The target was the bacterial ribonuclease VapC, with the sequence: MGRPVMKPGYLLDSVILIDHLRGVGPASEWLDKLKEGEAVISVITRAEVLSGGTADEALHARRLCDKFECLPLTGEDATVAAEMRRERHGKLPDALQAAAAKRRGLKLVTRDARGFDEKKEPFVVVPYRLA

The starting antibody Fv, numbered sequentially along each chain, was: VH: DVQLQESGPSLVKPSQTLSLTCSVTGDSIKKRHWSWIRKFPGNRLEYMGYVDKDGDSLYNPSLKSRISITRDTSKNQYYLDLNSVTTEDTATYYCANGALEYWGQGTLVTVSA VL: DIVLTQSPATLSVTPGNSVSLSCRASQSIDNALHWYQQKSHESPRLLIKAASTLESGIPSRFSGSGSGTDFTLSINSVETEDFGMYFCQQFKSLIHTFGGGTKLEIK

Every structure and binding outcome described here was predicted by computation, and none was measured.

The first design carried heavy H33Q, in CDR-H1. The histidine had hydrogen-bonded to the backbone of target H20 and lain against target H20, L21 and G23. The prediction was a better binder, and this became the working design. Glutamine kept the contact with G23 and moved the hydrogen bond to the backbone of L21, while light L94 gained a backbone hydrogen bond to target E57. A flexible amide may have suited this stretch of target backbone better than a rigid ring.

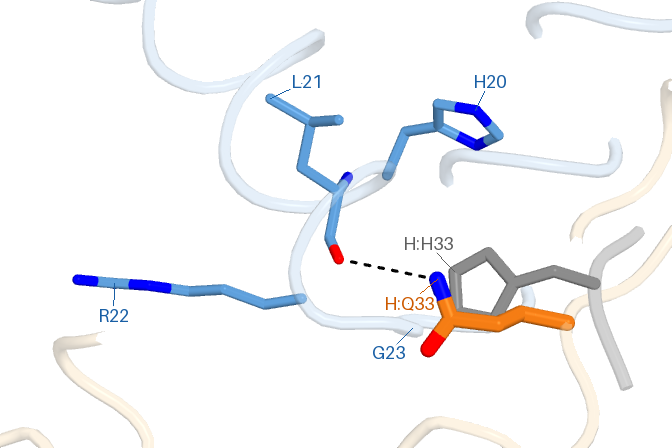
Heavy H33Q beside target H20, L21, R22 and G23, with the old side chain in gray, the new one in orange and target residues in blue. Only one of the repeated predictions is pictured each time, with dashes for its possible hydrogen bonds; the text counts only contacts that most of the models share.

The next design combined heavy L58G in CDR-H2 with light S93P in CDR-L3. The leucine had rested against target E57 and H60, and the serine had grazed target E57. With these mutations, binding was likely to be far poorer, and both were discarded. No reliable arrangement of the complex emerged. Glycine removes a packing surface and proline constrains a loop, so either could have been responsible.

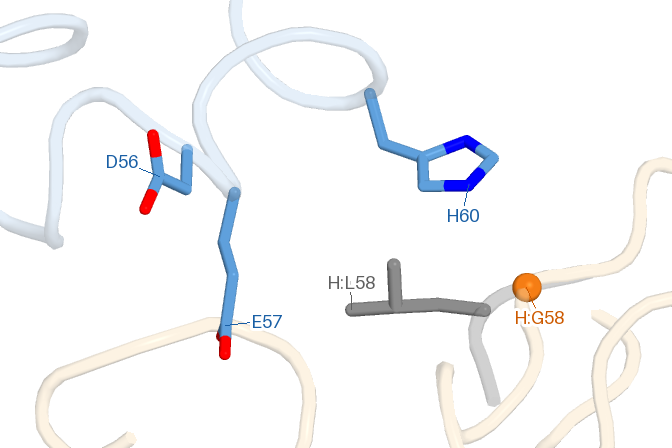
The site of heavy L58G, with target D56, E57 and H60.

Heavy D56L replaced a CDR-H2 aspartate that lay at the edge of contact with target H60, R63 and K67. The predicted outlook for binding was strongly negative, and the aspartate stayed. The antibody could not be placed on the target with confidence. Even without close contact, a negative charge probably complemented the nearby arginine and lysine in a way that leucine could not.

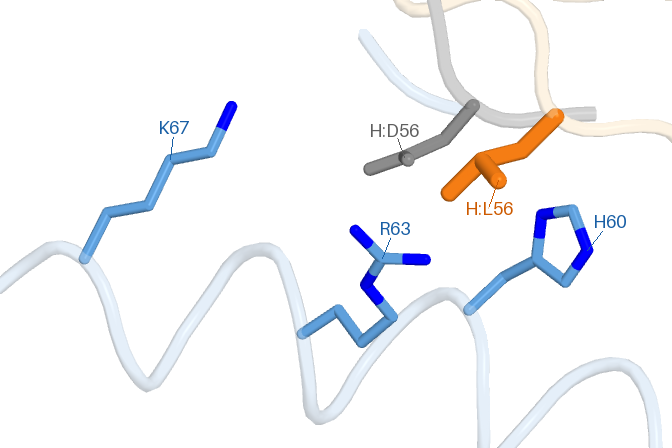
The site of heavy D56L, with target H60, R63 and K67.

Heavy D54R reversed a charge in the same loop, where the aspartate had lain against target K67 and formed a salt bridge with it. After this mutation, the antibody was expected to lose much affinity relative to the working design, which was retained. Again no dependable complex was obtained. Arginine would have removed the salt bridge and brought a positive charge to an already basic patch, a likely source of repulsion.

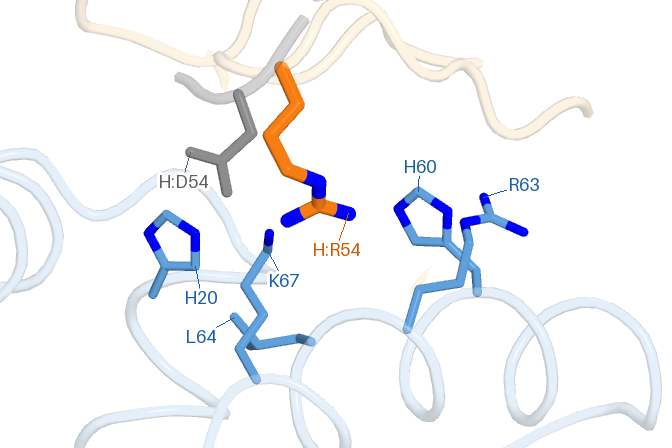
The site of heavy D54R, with target H20, H60, R63, L64 and K67.

Heavy R32P in CDR-H1 was paired with light I95L in CDR-L3. The arginine had formed a salt bridge with target E29, and the isoleucine's backbone had hydrogen-bonded to target E57. The model indicated a much worse binder, and the pair was dropped. Proline lay against target S28 with no salt bridge, whereas leucine kept the bond to E57 and added packing there. Loss of the charge pair or distortion of CDR-H1 was a plausible cause, although the two mutations were not separated.

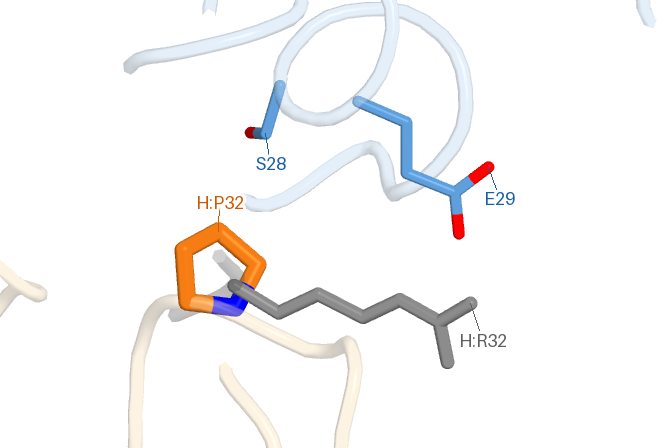
Heavy R32P beside target S28 and E29.

Light F91Y and light K92R altered neighboring CDR-L3 residues. The phenylalanine had pressed against target R22 and hydrogen-bonded to it through its own backbone, while the lysine had sat near that residue's like charge. With both in place, binding was predicted to be poorer, so neither was kept. Tyrosine only brushed target R22 and V24. The new arginine made a backbone hydrogen bond to R22 but left the two positive charges close together. The added hydroxyl at light 91 may have disturbed a close fit.

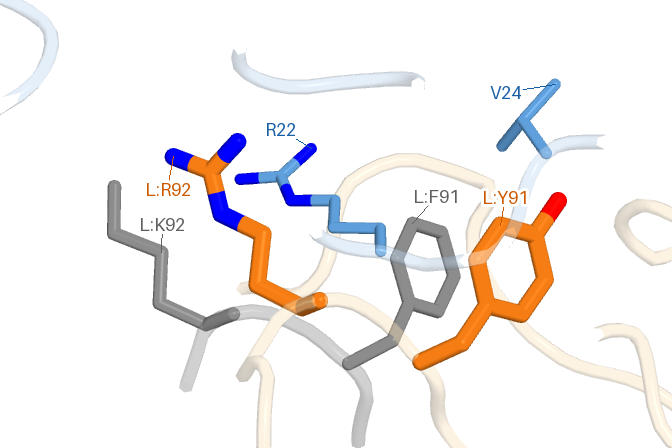
Light F91Y and light K92R beside target R22 and V24.

Another design joined heavy G98Y in CDR-H3 to light K49W in the framework. The glycine had made only slight contact with target R22 and G23, and the lysine with target A131. The computed binding outlook was very unfavorable, and the working design stood. The structure of the complex was too uncertain to interpret. Either large aromatic side chain might have crowded the interface.

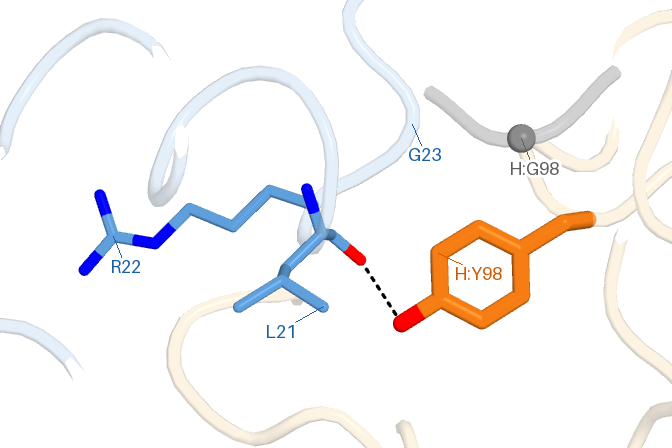
The site of heavy G98Y, with target L21, R22 and G23.

Light F91P, made alone, replaced the phenylalanine that had supplied both packing and a backbone hydrogen bond to target R22. After the mutation, modelled affinity fell below that of the working design, and phenylalanine was retained. Proline scarcely reached R22, and a new backbone hydrogen bond from light K92 to that residue apparently did not compensate. Both proline and tyrosine had loosened the contact, suggesting that the plain phenyl ring fitted this site particularly well.

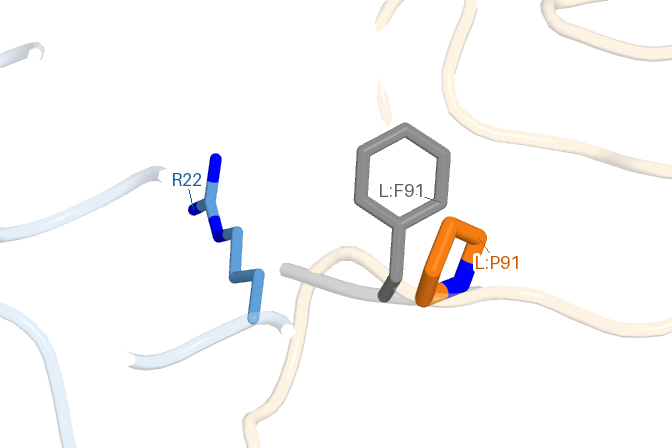
Light F91P beside target R22.

Heavy K53S in CDR-H2 came with light A32L in CDR-L1. In the working design, the lysine lay across target H20, S28, L31 and D32 and formed a salt bridge with D32; the alanine had no consistent target contact. The result was a predicted improvement in binding, and both mutations entered the working design. Serine only skimmed target H20, and leucine just reached target R22 and L130. Heavy R32 switched its salt bridge from target E29 to D32, and heavy D56 gained one with target R63. Removing the long lysine may have let these charge pairs settle, but the leucine could also have contributed.

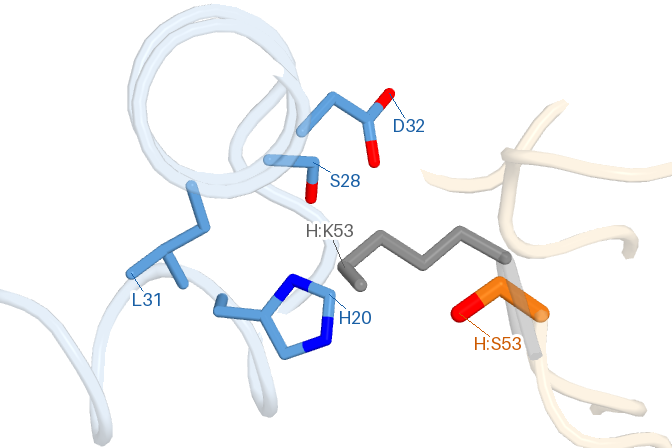
Heavy K53S beside target H20, S28, L31 and D32.

Heavy R32Q was then combined with light I95T. The arginine had leaned on target E29 while pairing with target D32, and the isoleucine had been in marginal contact with target E57. With these substitutions, binding was likely to be poorer, and they were set aside. Glutamine made only glancing contacts with target G25, S28 and E29, although threonine gained a hydrogen bond to E57. Both designs lacking heavy R32 had lost its salt bridge, which suggested a need for positive charge there, but both had also altered light 95.

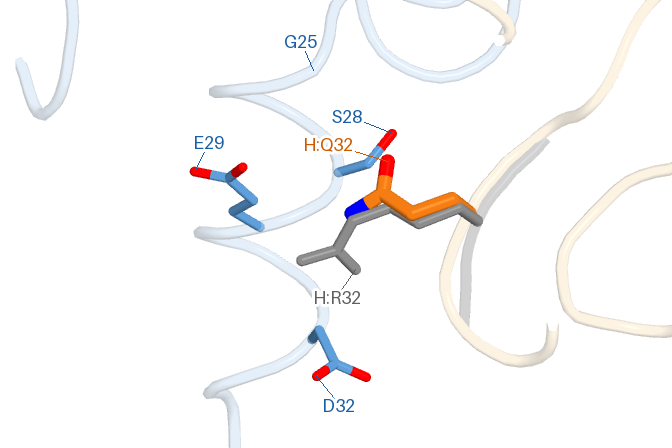
Heavy R32Q beside target G25, S28, E29 and D32.

Heavy A99P changed a CDR-H3 residue whose backbone had hydrogen-bonded to the backbone of target G23. The predicted effect on binding was negative, and the mutation was not adopted. Proline lost the bond and made only faint contact with target G23 and G25. Because proline has no amide hydrogen and restricts the main chain, it probably could not support this pairing of backbones.

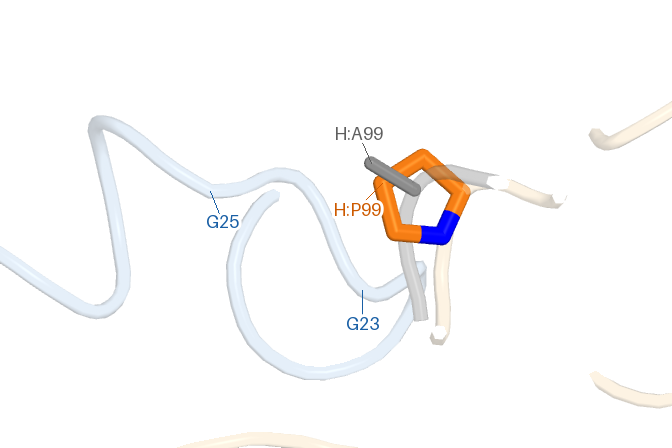
Heavy A99P beside target G23 and G25.

Heavy G98L, made alone, added a side chain where glycine had just grazed target R22 and G23. After this change, a large loss of affinity was predicted relative to the working design, so glycine remained. Leucine did pack against both residues, but heavy Q33 and Y50 lost their hydrogen bonds to the backbone of target L21, with Q33 shifting to target H20. Heavy R32 also lost its salt bridge to target D32. Taken with the earlier tyrosine design, this suggested that bulk at heavy 98 displaced contacts worth more than those it added.

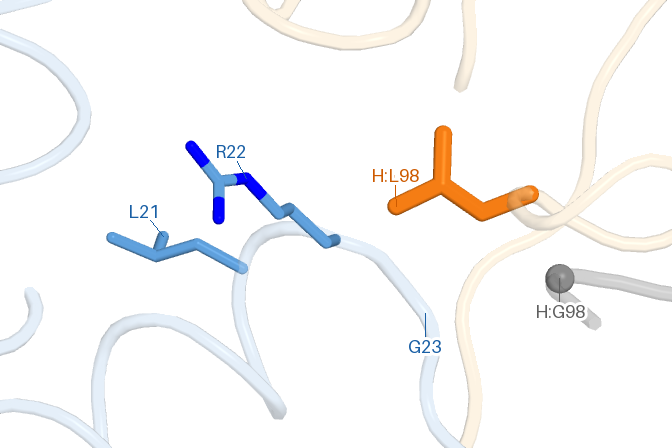
Heavy G98L beside target L21, R22 and G23.

Heavy Y50F and heavy D54H both lay in CDR-H2. The tyrosine had packed against target H60 and hydrogen-bonded to it and to the backbone of target L21; the aspartate had paired with target K67. The prediction was a worse binder, and both were rejected. Phenylalanine kept the packing but lost both hydrogen bonds. Histidine bonded to target H20 and rested on K67 without a salt bridge. The missing hydroxyl, the missing charge or both could have accounted for the decline.

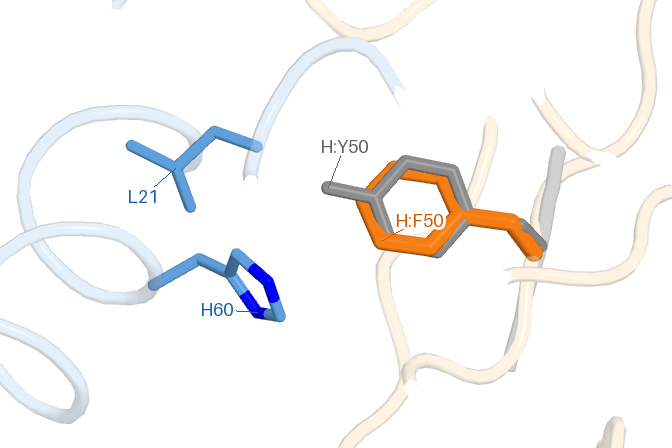
Heavy Y50F beside target L21 and H60.

Heavy A99G in CDR-H3 was paired with light H96K in CDR-L3. The alanine had made the backbone hydrogen bond to target G23, and the histidine had lain against target R22 and bonded to its backbone. With these mutations, binding was expected to be better, and both joined the working design. Glycine and lysine each preserved the hydrogen bond, although lysine no longer packed on R22 and heavy Y50 lost its bond to target L21. The contacts did not explain the gain, and neither mutation could be credited alone.

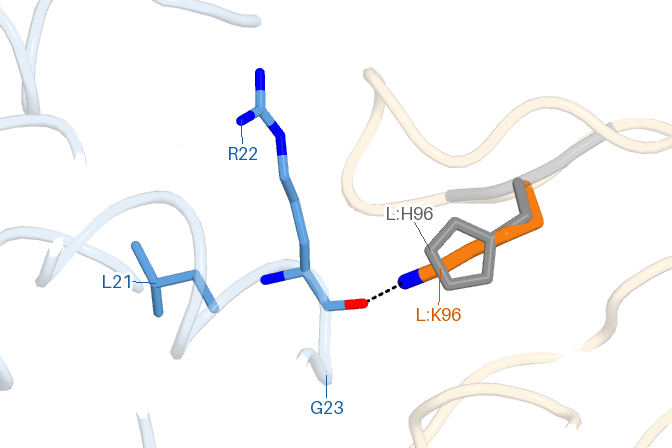
Light H96K beside target L21, R22 and G23.

Heavy K31H in CDR-H1 accompanied light T53R in CDR-L2. The lysine had packed and formed a salt bridge with target D32, and the threonine had rested on target A131. The computed binding outlook was about neutral, so the working design was unchanged. Histidine kept the packing and exchanged the salt bridge for a hydrogen bond to D32, while arginine only brushed target R129 and L130. Heavy Y50 regained its bond to target L21. These positions may have been tolerant, or gains and losses may have cancelled.

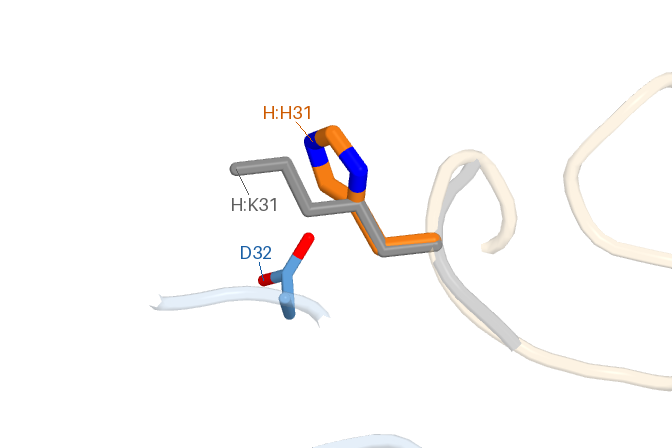
Heavy K31H beside target D32.

Light L94R replaced a CDR-L3 leucine nestled against target L21, R22 and E57. After the mutation, predicted affinity was lower than that of the working design, and leucine was kept. Arginine still packed on L21 and E57 and added a hydrogen bond to the E57 backbone, but it no longer packed on R22. Heavy Y50 lost its hold on target H60, and heavy K31 lost its salt bridge to target D32. A long, charged side chain seemed to unsettle a site suited to compact hydrophobic packing.

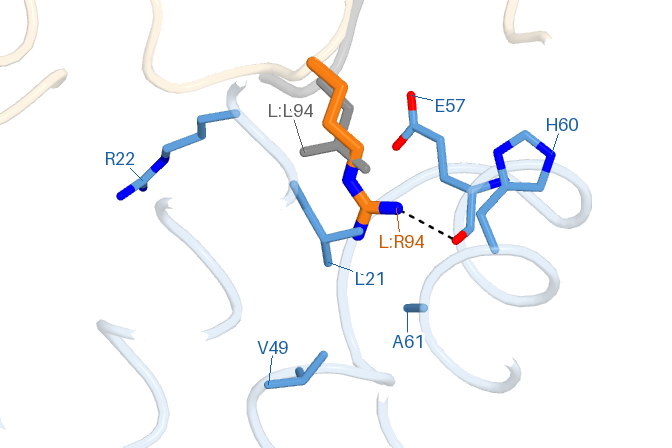
Light L94R beside target L21, R22, V49, E57, H60 and A61.

Heavy D56R was combined with heavy L58Q in CDR-H2. The aspartate had formed a salt bridge with target R63, and the leucine had lain against target E57 and H60. The model pointed to a far worse binder, and neither mutation was retained. It gave no trustworthy placement of the antibody. Arginine facing R63 was probably repulsive, in keeping with the earlier cost of removing this aspartate, though the polar replacement for leucine may have added to the loss.

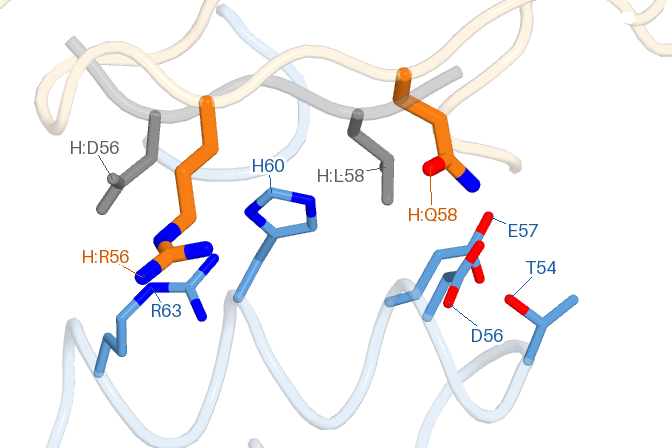
The sites of heavy L58Q and heavy D56R, with target T54, D56, E57, H60 and R63.

The best design overall carried heavy H33Q, K53S and A99G together with light A32L and H96K. It was predicted to bind far better than the starting antibody, and its interface was modelled with confidence. Its sequence was: VH: DVQLQESGPSLVKPSQTLSLTCSVTGDSIKKRQWSWIRKFPGNRLEYMGYVDSDGDSLYNPSLKSRISITRDTSKNQYYLDLNSVTTEDTATYYCANGGLEYWGQGTLVTVSA VL: DIVLTQSPATLSVTPGNSVSLSCRASQSIDNLLHWYQQKSHESPRLLIKAASTLESGIPSRFSGSGSGTDFTLSINSVETEDFGMYFCQQFKSLIKTFGGGTKLEIK

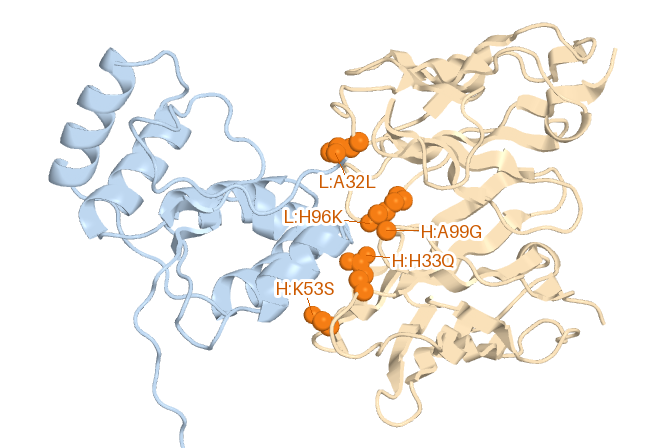
The whole final complex, with the target in pale blue, the antibody in pale orange and side chains that differ from the start as orange spheres.

Against VapC, the predictions favored a binder that engaged the backbone of target L21, R22 and G23 without crowding it. Glutamine at heavy 33, glycine at heavy 99 and lysine at light 96 supplied hydrogen bonds there, along with the backbone of light K92, and glycine at heavy 98 left room. Packing came from phenylalanine at light 91 near target R22 and V24, and from leucines at light 94 and heavy 58 around target E57. Tyrosine at heavy 50 offered target H60 both a ring and a hydroxyl.

On either side, the predictions favored complementary charges: aspartates at heavy 54 and 56 facing target K67 and R63, and arginine at heavy 32 facing the acidic patch of target E29 and D32. Heavy 31 appeared to accept lysine or histidine, and a small serine at heavy 53 was favored in combination with leucine at light 32. The changes to avoid were bulk at heavy 98, loss or reversal of the two acidic charges, arginine at light 94, and proline at heavy 99 or light 91. A new contact was of little predicted value when it came at the expense of established ones.